The target is the phosphocarrier protein HPr from Chloroflexota. The site spans several strands, nearby loops and part of a helix, and the binder is an antibody Fv. All structures and outcomes described here are computed, and none has been checked by experiment.

Target sequence: MEERVVRIRHPLGLHARPAADFYRKTREFRSRITVRNISRRFSVELPVSPLNLLQLGAAQGHQVLIRAEGEDEREAVTALARLLDQLAAEE

Starting design: VH: QVQLVQSGAEVKKPGASVKVSCKASGYTSDGDFIHWVRQAPGQGLEWMGRILLGVGTAKYAPRLQDRVTMTRDTSTSTVYMELSSLRSEDTAVYYCARLDDSFEIDYWGQGTTVTVSS VL: DVVMTQSPLSLPVTLGQPASISCKSSQSVSIGDGNSYVHWFQQRPGQSPRRLIYKASNRDSGVPDRFSGSGSGTDFTLKISRVEAEDVGVYYCMQTLQSPYTFGQGTRLEIK

The predicted pose of the binder on its target:
């Protein structure tokens, strides 16, 4: 299992277009991927889905824990963290 | 600049425990891993484990899993490594380090000498 | 556990000459992302270790360009194009693909 914390820098948070891009990217991997908004009290770890990304409530400045478990787990967390940074820079 | 400052040298008897601290000054983030690496006199480096600062989860080397505990105190930017049931072969310099391969630079503490002798 | 085997273990070098250190892993430390999870460290006498190379071939910030890393799969090499007096120390490779993370035995570089 691999894990990484990423601070959300995108003005829209992890919602709308950034959330759709994030979800789409997770589909490139075979690992089971989960997310948790560690900036929110009592947050829970959720499998990545369009609905669960809405429930995550990740706003700009929040820190999100990404976990991946599977044969491509290292690739998955690396690529997802990179995507979130890239999306913020493109804004 | 990040600087890792470790607690001072320790002399312990076999069977005791030691708790080494590693304080980060300067910028760190909840996404940082702090690793612990030890080096016995005249020997190579041995990875002991790592802790994720923002969550407090740790991963340990299996050889040490039953005797090592890594914790952190986010309010003081300090991580701790505790090694129990000390043996003479635990005599070493203990380093904390930020080693993640997503950064273009690493940071190491100055090392803490732990001597285990009867 | 992934065993990292360095050779040579002792490397006497004349100042200004090249040096080459080999590191072989007991199993692949590369994955499908194009990266090899092998890193190189230098430990000067009496000092903490310092990373020189990460992910096989990437030089850390502030590391002189006379240091280079290469390799893939199970075979990795650290090269110093022209050894300087300040390069004396012990060099370690380390893999970080599989827990426990493991170091090679170290290569002691000395000036003849």
């Amino acid at each position: 299992m691999e894990e990484r914390v990423v601070r959300i820098r995108h003005p829209l948070g992890l919602h709308a277009r950034p959330a759709a891009d994030f979800y789409r990217k997770t589909r490139e991997f075979r690992s089971r991927i989960t997310v948790r908004n560690i900036s929110r009290r009592f947050s829970v770890e959720l499998p990545v889905s369009p609905l669960n990304l809405l429930q995550l409530g990740a706003a700009q400045g929040h820190q999100v824990l990404i976990r991946a478990e599977g044969e491509d787990e290292r690739e998955a967390v690396t690529a997802l963290a990179r995507l979130l940074d890239q999306l913020a820079a493109e804004e | 600049q990040v600087q890792l400052v470790q607690s001072g040298a320790e002399v312990k008897k076999p069977g005791a425990s030691v708790k080494v601290s590693c304080k980060a000054s300067g910028y760190t983030s909840d996404g940082d891993f702090i690793h612990w690496v030890r080096q016995a006199p005249g020997q190579g480096l041995e990875w002991m484990g790592r802790i994720l600062l923002g969550v407090g989860t740790a991963k340990y080397a299996p050889r040490l899993q039953d005797r090592v505990t890594m914790t952190r105190d986010t309010s003081t930017s300090t991580v701790y490594m505790e090694l129990s049931s000390l043996r003479s072969e635990d005599t070493a310099v203990y380093y904390c380090a930020r080693l993640d391969d997503s950064f273009e630079i690493d940071y190491w503490g100055q090392g803490t000498t732990v001597t285990v002798s009867s | 556990d992934v065993v990292m085997t360095q050779s040579p273990l002792s490397l006497p070098v004349t100042l200004g000459q090249p040096a080459s250190i080999s590191c072989k892993s007991s199993q692949s430390v590369s994955i499908g992302d194009g990266n090899s999870y092998v890193h190189w460290f230098q430990q000067r006498p009496g000092q903490s270790p310092r990373r020189l190379i990460y992910k096989a071939s990437n030089r850390d910030s502030g590391v002189p360009d006379r240091f280079s890393g290469s390799g893939s799969g199970t075979d990795f090499t650290l090269k110093i194009s022209r050894v300087e007096a300040e390069d004396v120390g012990v060099y370690y490779c380390m893999q970080t693909l599989q827990s426990p993370y493991t170091f090679g035995q170290g290569t002691r570089l000395e000036i003849k």

Numbering is sequential along each chain and follows no antibody convention. On the target, the site comprises strand residues Glu2, Glu3, Val5, Gln63, Leu65 and Arg67, loop residues Met1 and Ile38, and helix residues Arg74, Glu75 and Thr78. Each variant is made from, and compared with, the best design so far, called the parent.

## Variant 1: heavy-chain D30H

Heavy-chain Asp30, in CDR-H1, only grazes target Gln63. With D30H, the variant performs about as well as the parent in silico, and the parent stays. The histidine brushes target Ile38 and Gln63. Elsewhere, heavy-chain Gly31 gains a backbone hydrogen bond to target Gln63, heavy-chain Leu52 meets target Leu65, and light-chain Ile31 reaches target Thr78, all without evident net benefit.

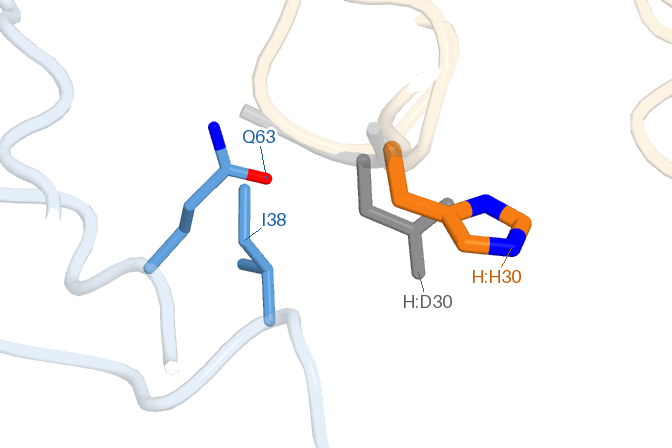
Heavy-chain D30H with target Ile38 and Gln63, showing the old side chain in gray, the new one in orange and target residues in blue. The close-ups each come from a single predicted structure, whose polar contacts are dashed; the discussion ignores those that don't recur across predictions.

## Variant 2: heavy-chain K59W/light-chain Y37H

Heavy-chain Lys59 (CDR-H2) lightly contacts target Met1 and Glu2, while light-chain Tyr37 (CDR-L1) lies against target Arg74. K59W/Y37H underperforms the parent in silico and is dropped. No reliable complex is predicted. Tryptophan may crowd the target's N-terminus, or histidine may support the arginine less well, but the effects cannot be separated.

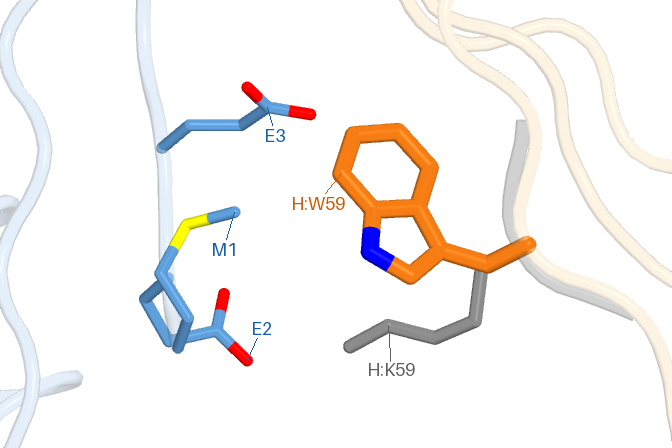
Heavy-chain K59W with target Met1, Glu2 and Glu3.

## Variant 3: heavy-chain G31I/light-chain T96W

G31I/T96W replaces heavy-chain Gly31 (CDR-H1), which just reaches target Val5, and light-chain Thr96 (CDR-L3), whose backbone hydrogen-bonds to target Arg74. In silico the pair underperforms, so neither is kept. The binding arrangement is uncertain. Both mutations add considerable bulk, and either could obstruct a close approach.

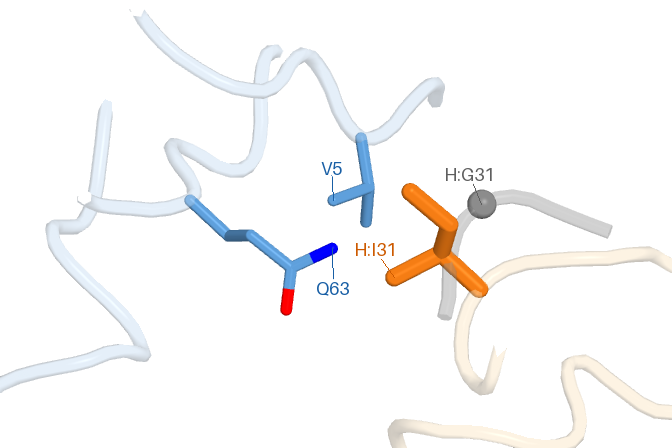
Heavy-chain G31I with target Val5 and Gln63.

## Variant 4: light-chain I31W

Light-chain Ile31 (CDR-L1) rests against Arg74 and Glu75 on the target helix. I31W underperforms in silico and is set aside. The variant cannot be placed confidently on the target, possibly because the indole is too large for the space that isoleucine fills.

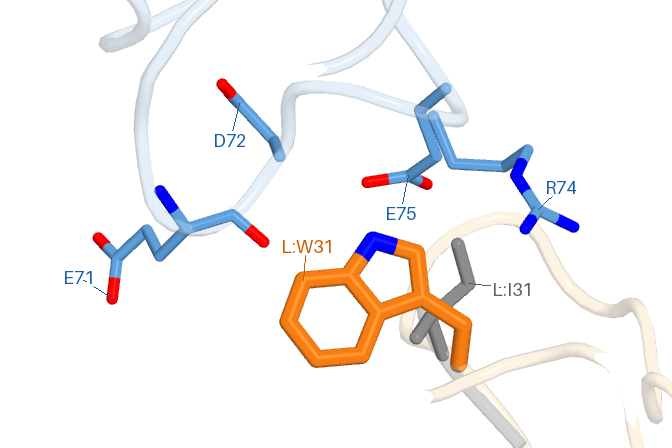
Light-chain I31W with target Glu71, Asp72, Arg74 and Glu75.

## Variant 5: heavy-chain T57S

Heavy-chain Thr57 (CDR-H2) hydrogen-bonds to target Glu3. T57S outperforms the parent in silico and is carried forward. Serine preserves the bond, so the contacts alone do not explain the gain. Losing the methyl group may let the hydroxyl meet the carboxylate more comfortably.

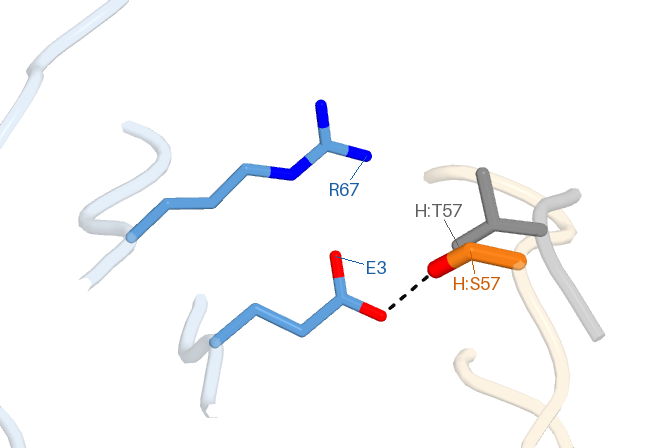
Heavy-chain T57S with target Glu3 and Arg67.

## Variant 6: heavy-chain F33I

Heavy-chain Phe33 (CDR-H1) lies against target Glu3 in the starting design, though only lightly in the current parent. F33I underperforms by a wide margin in silico and is discarded. No dependable complex emerges. The loss is larger than such a light contact suggests, so the flat ring may also support the neighboring binder loops.

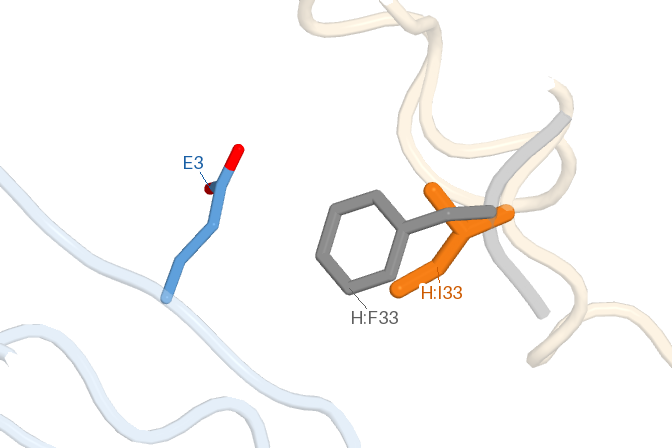
Heavy-chain F33I with target Glu3.

## Variant 7: heavy-chain S57M

S57M replaces heavy-chain Ser57, the hydrogen-bond partner of target Glu3. The variant greatly underperforms in silico, and serine stays. Its contacts cannot be assigned reliably. Methionine is longer than serine or threonine and lacks their hydroxyl, which suggests that the position needs a small hydrogen-bond donor.

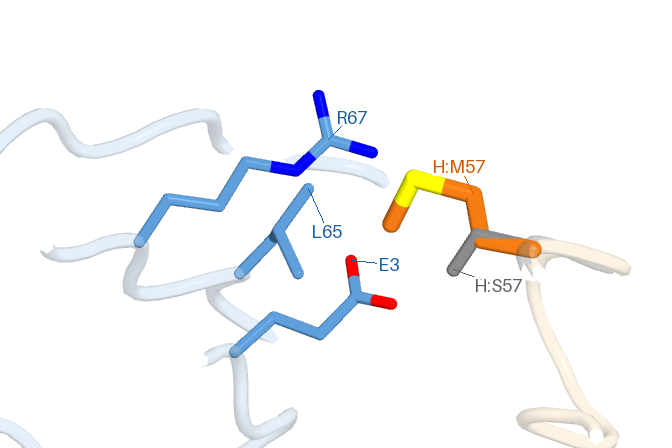
Heavy-chain S57M with target Glu3, Leu65 and Arg67.

## Variant 8: heavy-chain L52H/light-chain Y37F

Heavy-chain Leu52 (CDR-H2) sits against target Glu3 and Val5, and light-chain Tyr37 against target Arg74. In silico, L52H/Y37F underperforms severely and is not retained. The prediction settles on no trustworthy arrangement. A polar imidazole may suit the valine poorly, or the tyrosine hydroxyl may matter, and this pairing cannot distinguish the two.

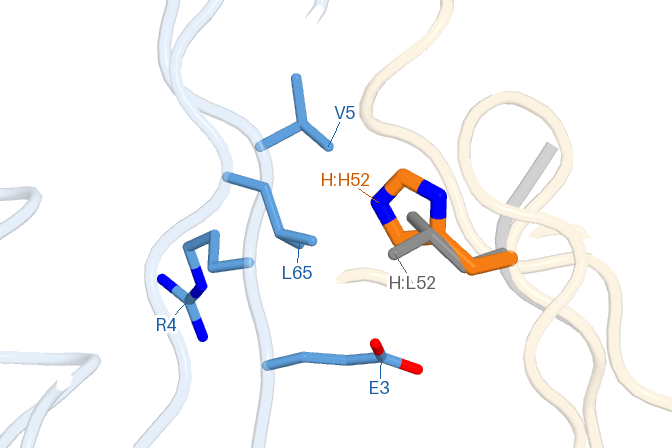
Heavy-chain L52H with target Glu3, Arg4, Val5 and Leu65.

## Variant 9: light-chain I31N

I31N puts an amide in place of light-chain Ile31, which leans on target Arg74 and Glu75. The parent far outperforms this variant in silico and is kept. No convincing complex is obtained. Together with I31W, the result suggests that the nonpolar stems of these charged target residues favor a medium-sized aliphatic partner.

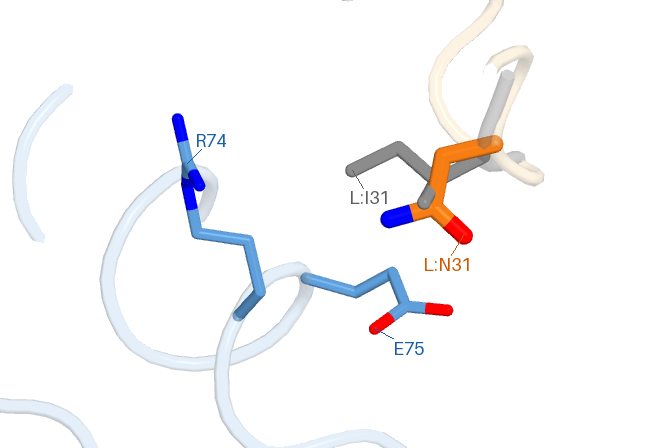
Light-chain I31N with target Arg74 and Glu75.

## Variant 10: heavy-chain G54A

Heavy-chain Gly54 (CDR-H2) makes glancing contact with target Ile38. The G54A variant outperforms in silico and becomes the parent. Alanine lightly contacts both Val5 and Ile38 of the target. Its methyl group may fill a little space beside these hydrophobic residues, or it may restrict the loop's flexibility.

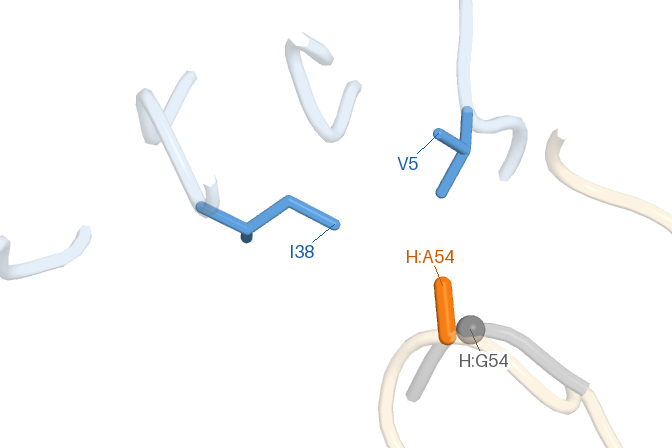
Heavy-chain G54A with target Val5 and Ile38.

## Variant 11: heavy-chain A54R/light-chain D33Y

Heavy-chain Ala54 brushes target Val5 and Ile38, and light-chain Asp33 (CDR-L1) skims target Thr78. A54R/D33Y underperforms heavily in silico, leaving the parent unchanged. Its placement on the target is unresolved. A long, charged arginine plausibly fits the hydrophobic patch badly, although the tyrosine could also be responsible.

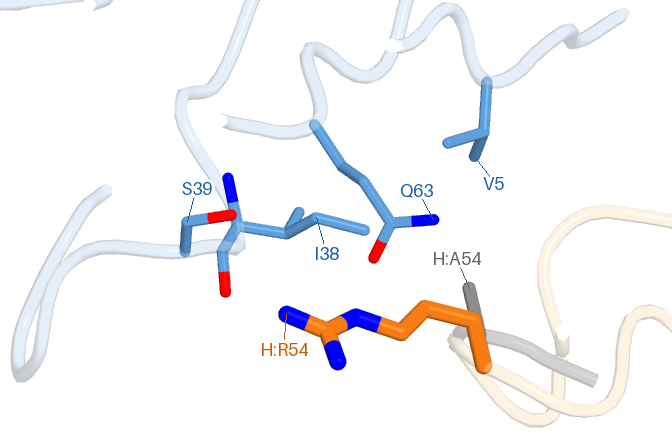
Heavy-chain A54R with target Val5, Ile38, Ser39 and Gln63.

## Variant 12: heavy-chain D30Y

In the current parent, heavy-chain Asp30 forms a salt bridge with target Arg7. D30Y roughly matches the parent in silico and is not adopted. Tyrosine gives up the salt bridge and lies against target Gln63. Since histidine is also neutral here, the position appears to tolerate quite different side chains.

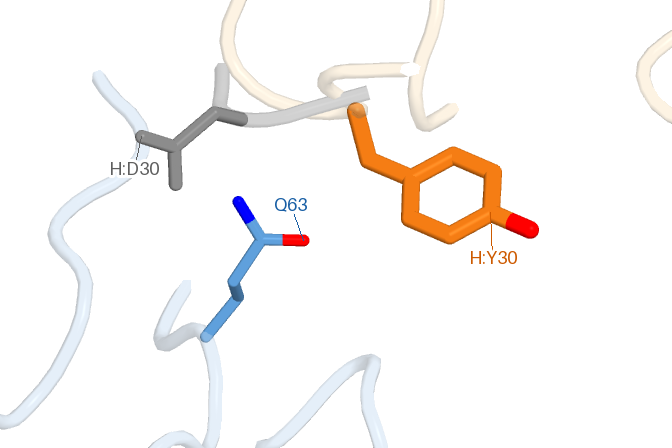
Heavy-chain D30Y with target Gln63.

## Variant 13: heavy-chain L53P/light-chain G32K

Heavy-chain Leu53 (CDR-H2) has no persistent contact with the target, and light-chain Gly32 (CDR-L1) only grazes target Glu75. L53P/G32K outperforms the parent by a large margin in silico, and both mutations are carried forward. Proline likewise makes no lasting contact, and lysine still only grazes the glutamate, so these contacts do not account for the gain. Proline may hold CDR-H2 in a favorable shape, and lysine may complement the nearby negative charge, but neither can be credited alone.

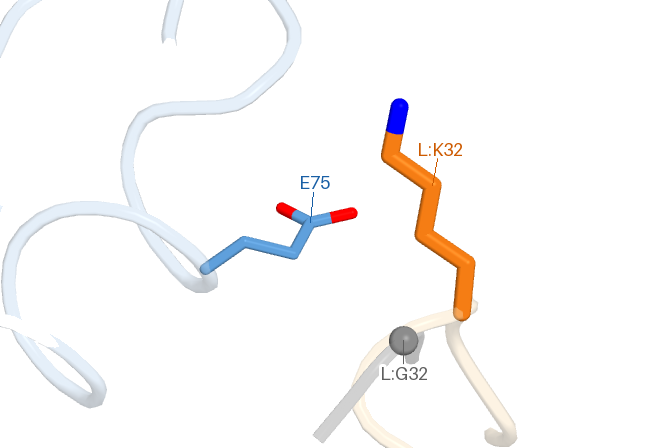
Light-chain G32K with target Glu75.

## Variant 14: heavy-chain L52N

L52N alters heavy-chain Leu52, which rests on target Glu3 and Val5. In silico the variant underperforms sharply, and leucine is retained. Asparagine hydrogen-bonds to target Glu3 but loses the packing. Heavy-chain Val55 shifts from target Leu65 to Ile38, heavy-chain Ser102 gains a hydrogen bond to target Arg4, and heavy-chain Asp30 loses the bond it makes to target Gln63 in the parent. The new polar contacts apparently cannot replace hydrophobic coverage of the strand, a reading consistent with L52H/Y37F.

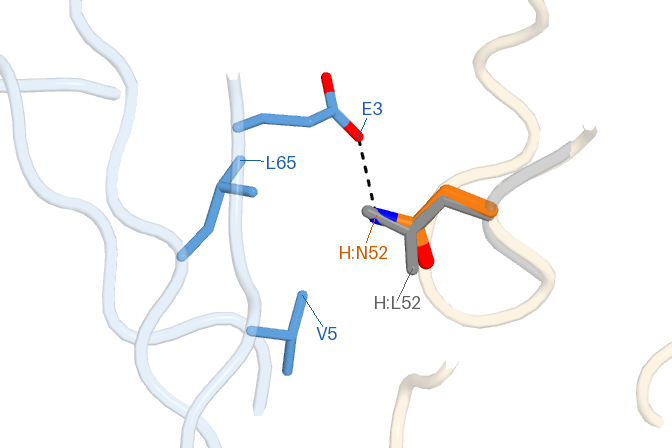
Heavy-chain L52N with target Glu3, Val5 and Leu65.

## Variant 15: light-chain T96D

Light-chain Thr96 engages target Arg74 through a backbone hydrogen bond. T96D is about level with the parent in silico, so threonine stays. Aspartate keeps that bond and adds no salt bridge. A contact made by the main chain is probably indifferent to this modest change in side-chain size.

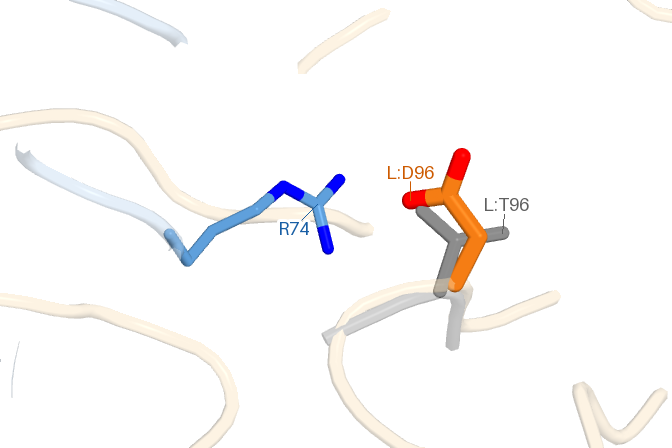
Light-chain T96D with target Arg74.

## Variant 16: light-chain Y101W

Light-chain Tyr101 (CDR-L3) makes slight contact with target Arg74. The Y101W variant underperforms in silico and is dropped. Tryptophan has no consistent target contact, and light-chain Leu97 no longer lies against the arginine. The larger ring may disturb how CDR-L3 fits around that residue.

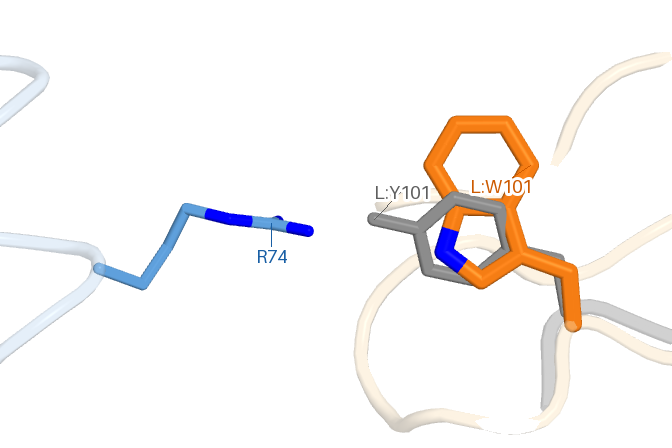
Light-chain Y101W with target Arg74.

## Final design

The best design is variant 13, which carries heavy-chain L53P/G54A/T57S and light-chain G32K. It far outperforms the starting design in silico, and its interface is predicted with confidence.

Final sequence: VH: QVQLVQSGAEVKKPGASVKVSCKASGYTSDGDFIHWVRQAPGQGLEWMGRILPAVGSAKYAPRLQDRVTMTRDTSTSTVYMELSSLRSEDTAVYYCARLDDSFEIDYWGQGTTVTVSS VL: DVVMTQSPLSLPVTLGQPASISCKSSQSVSIKDGNSYVHWFQQRPGQSPRRLIYKASNRDSGVPDRFSGSGSGTDFTLKISRVEAEDVGVYYCMQTLQSPYTFGQGTRLEIK

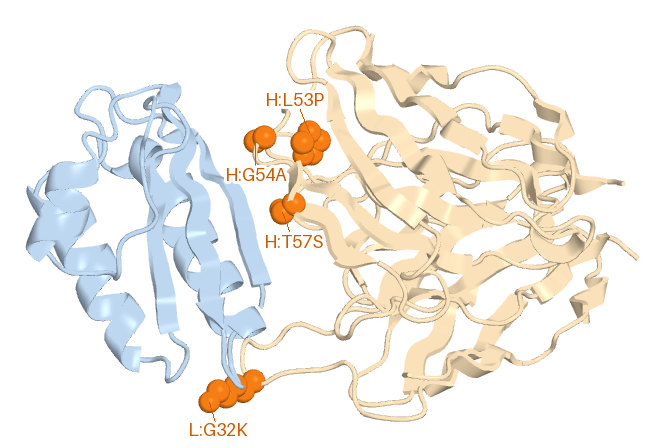
The whole final complex, with the target in pale blue, the binder in pale orange and side chains that differ from the start as orange spheres.

## What the target favors in a binder

On the target's strands, the predictions favor compact hydrophobic packing bordered by polar contacts. In the heavy chain, this means aliphatic Leu52 over target Glu3 and Val5, aromatic Phe33 against Glu3, and the small hydroxyl side chain of Ser57 bonded to that same glutamate. Alanine is preferred to glycine at heavy-chain position 54. The modelled interface also joins heavy-chain Arg50 to target Glu2 by a salt bridge, heavy-chain Val55 to target Leu65 by packing, and heavy-chain Lys59 to the target Met1 backbone by a hydrogen bond, although no variant tests these alone.

On the helix, the light chain surrounds target Arg74. Light-chain Ile31, Tyr37 and Leu97 lie against it, and the backbones of light-chain Thr96 and Leu97 hydrogen-bond to it. Light-chain Ile31 and Asp33 also cover target Glu75. Heavy-chain Pro53 and light-chain Lys32 are favored as a pair despite little direct contact. Heavy-chain position 30 accepts histidine or tyrosine, and light-chain position 96 accepts aspartate, without predicted gain.

The predictions argue against polar replacements for heavy-chain Leu52 or light-chain Ile31, isoleucine for heavy-chain Phe33, methionine for heavy-chain Ser57, and tryptophan at light-chain position 31 or 101. Although the site is rich in charged residues, it appears best served by closely fitted nonpolar contacts and small adjustments around them.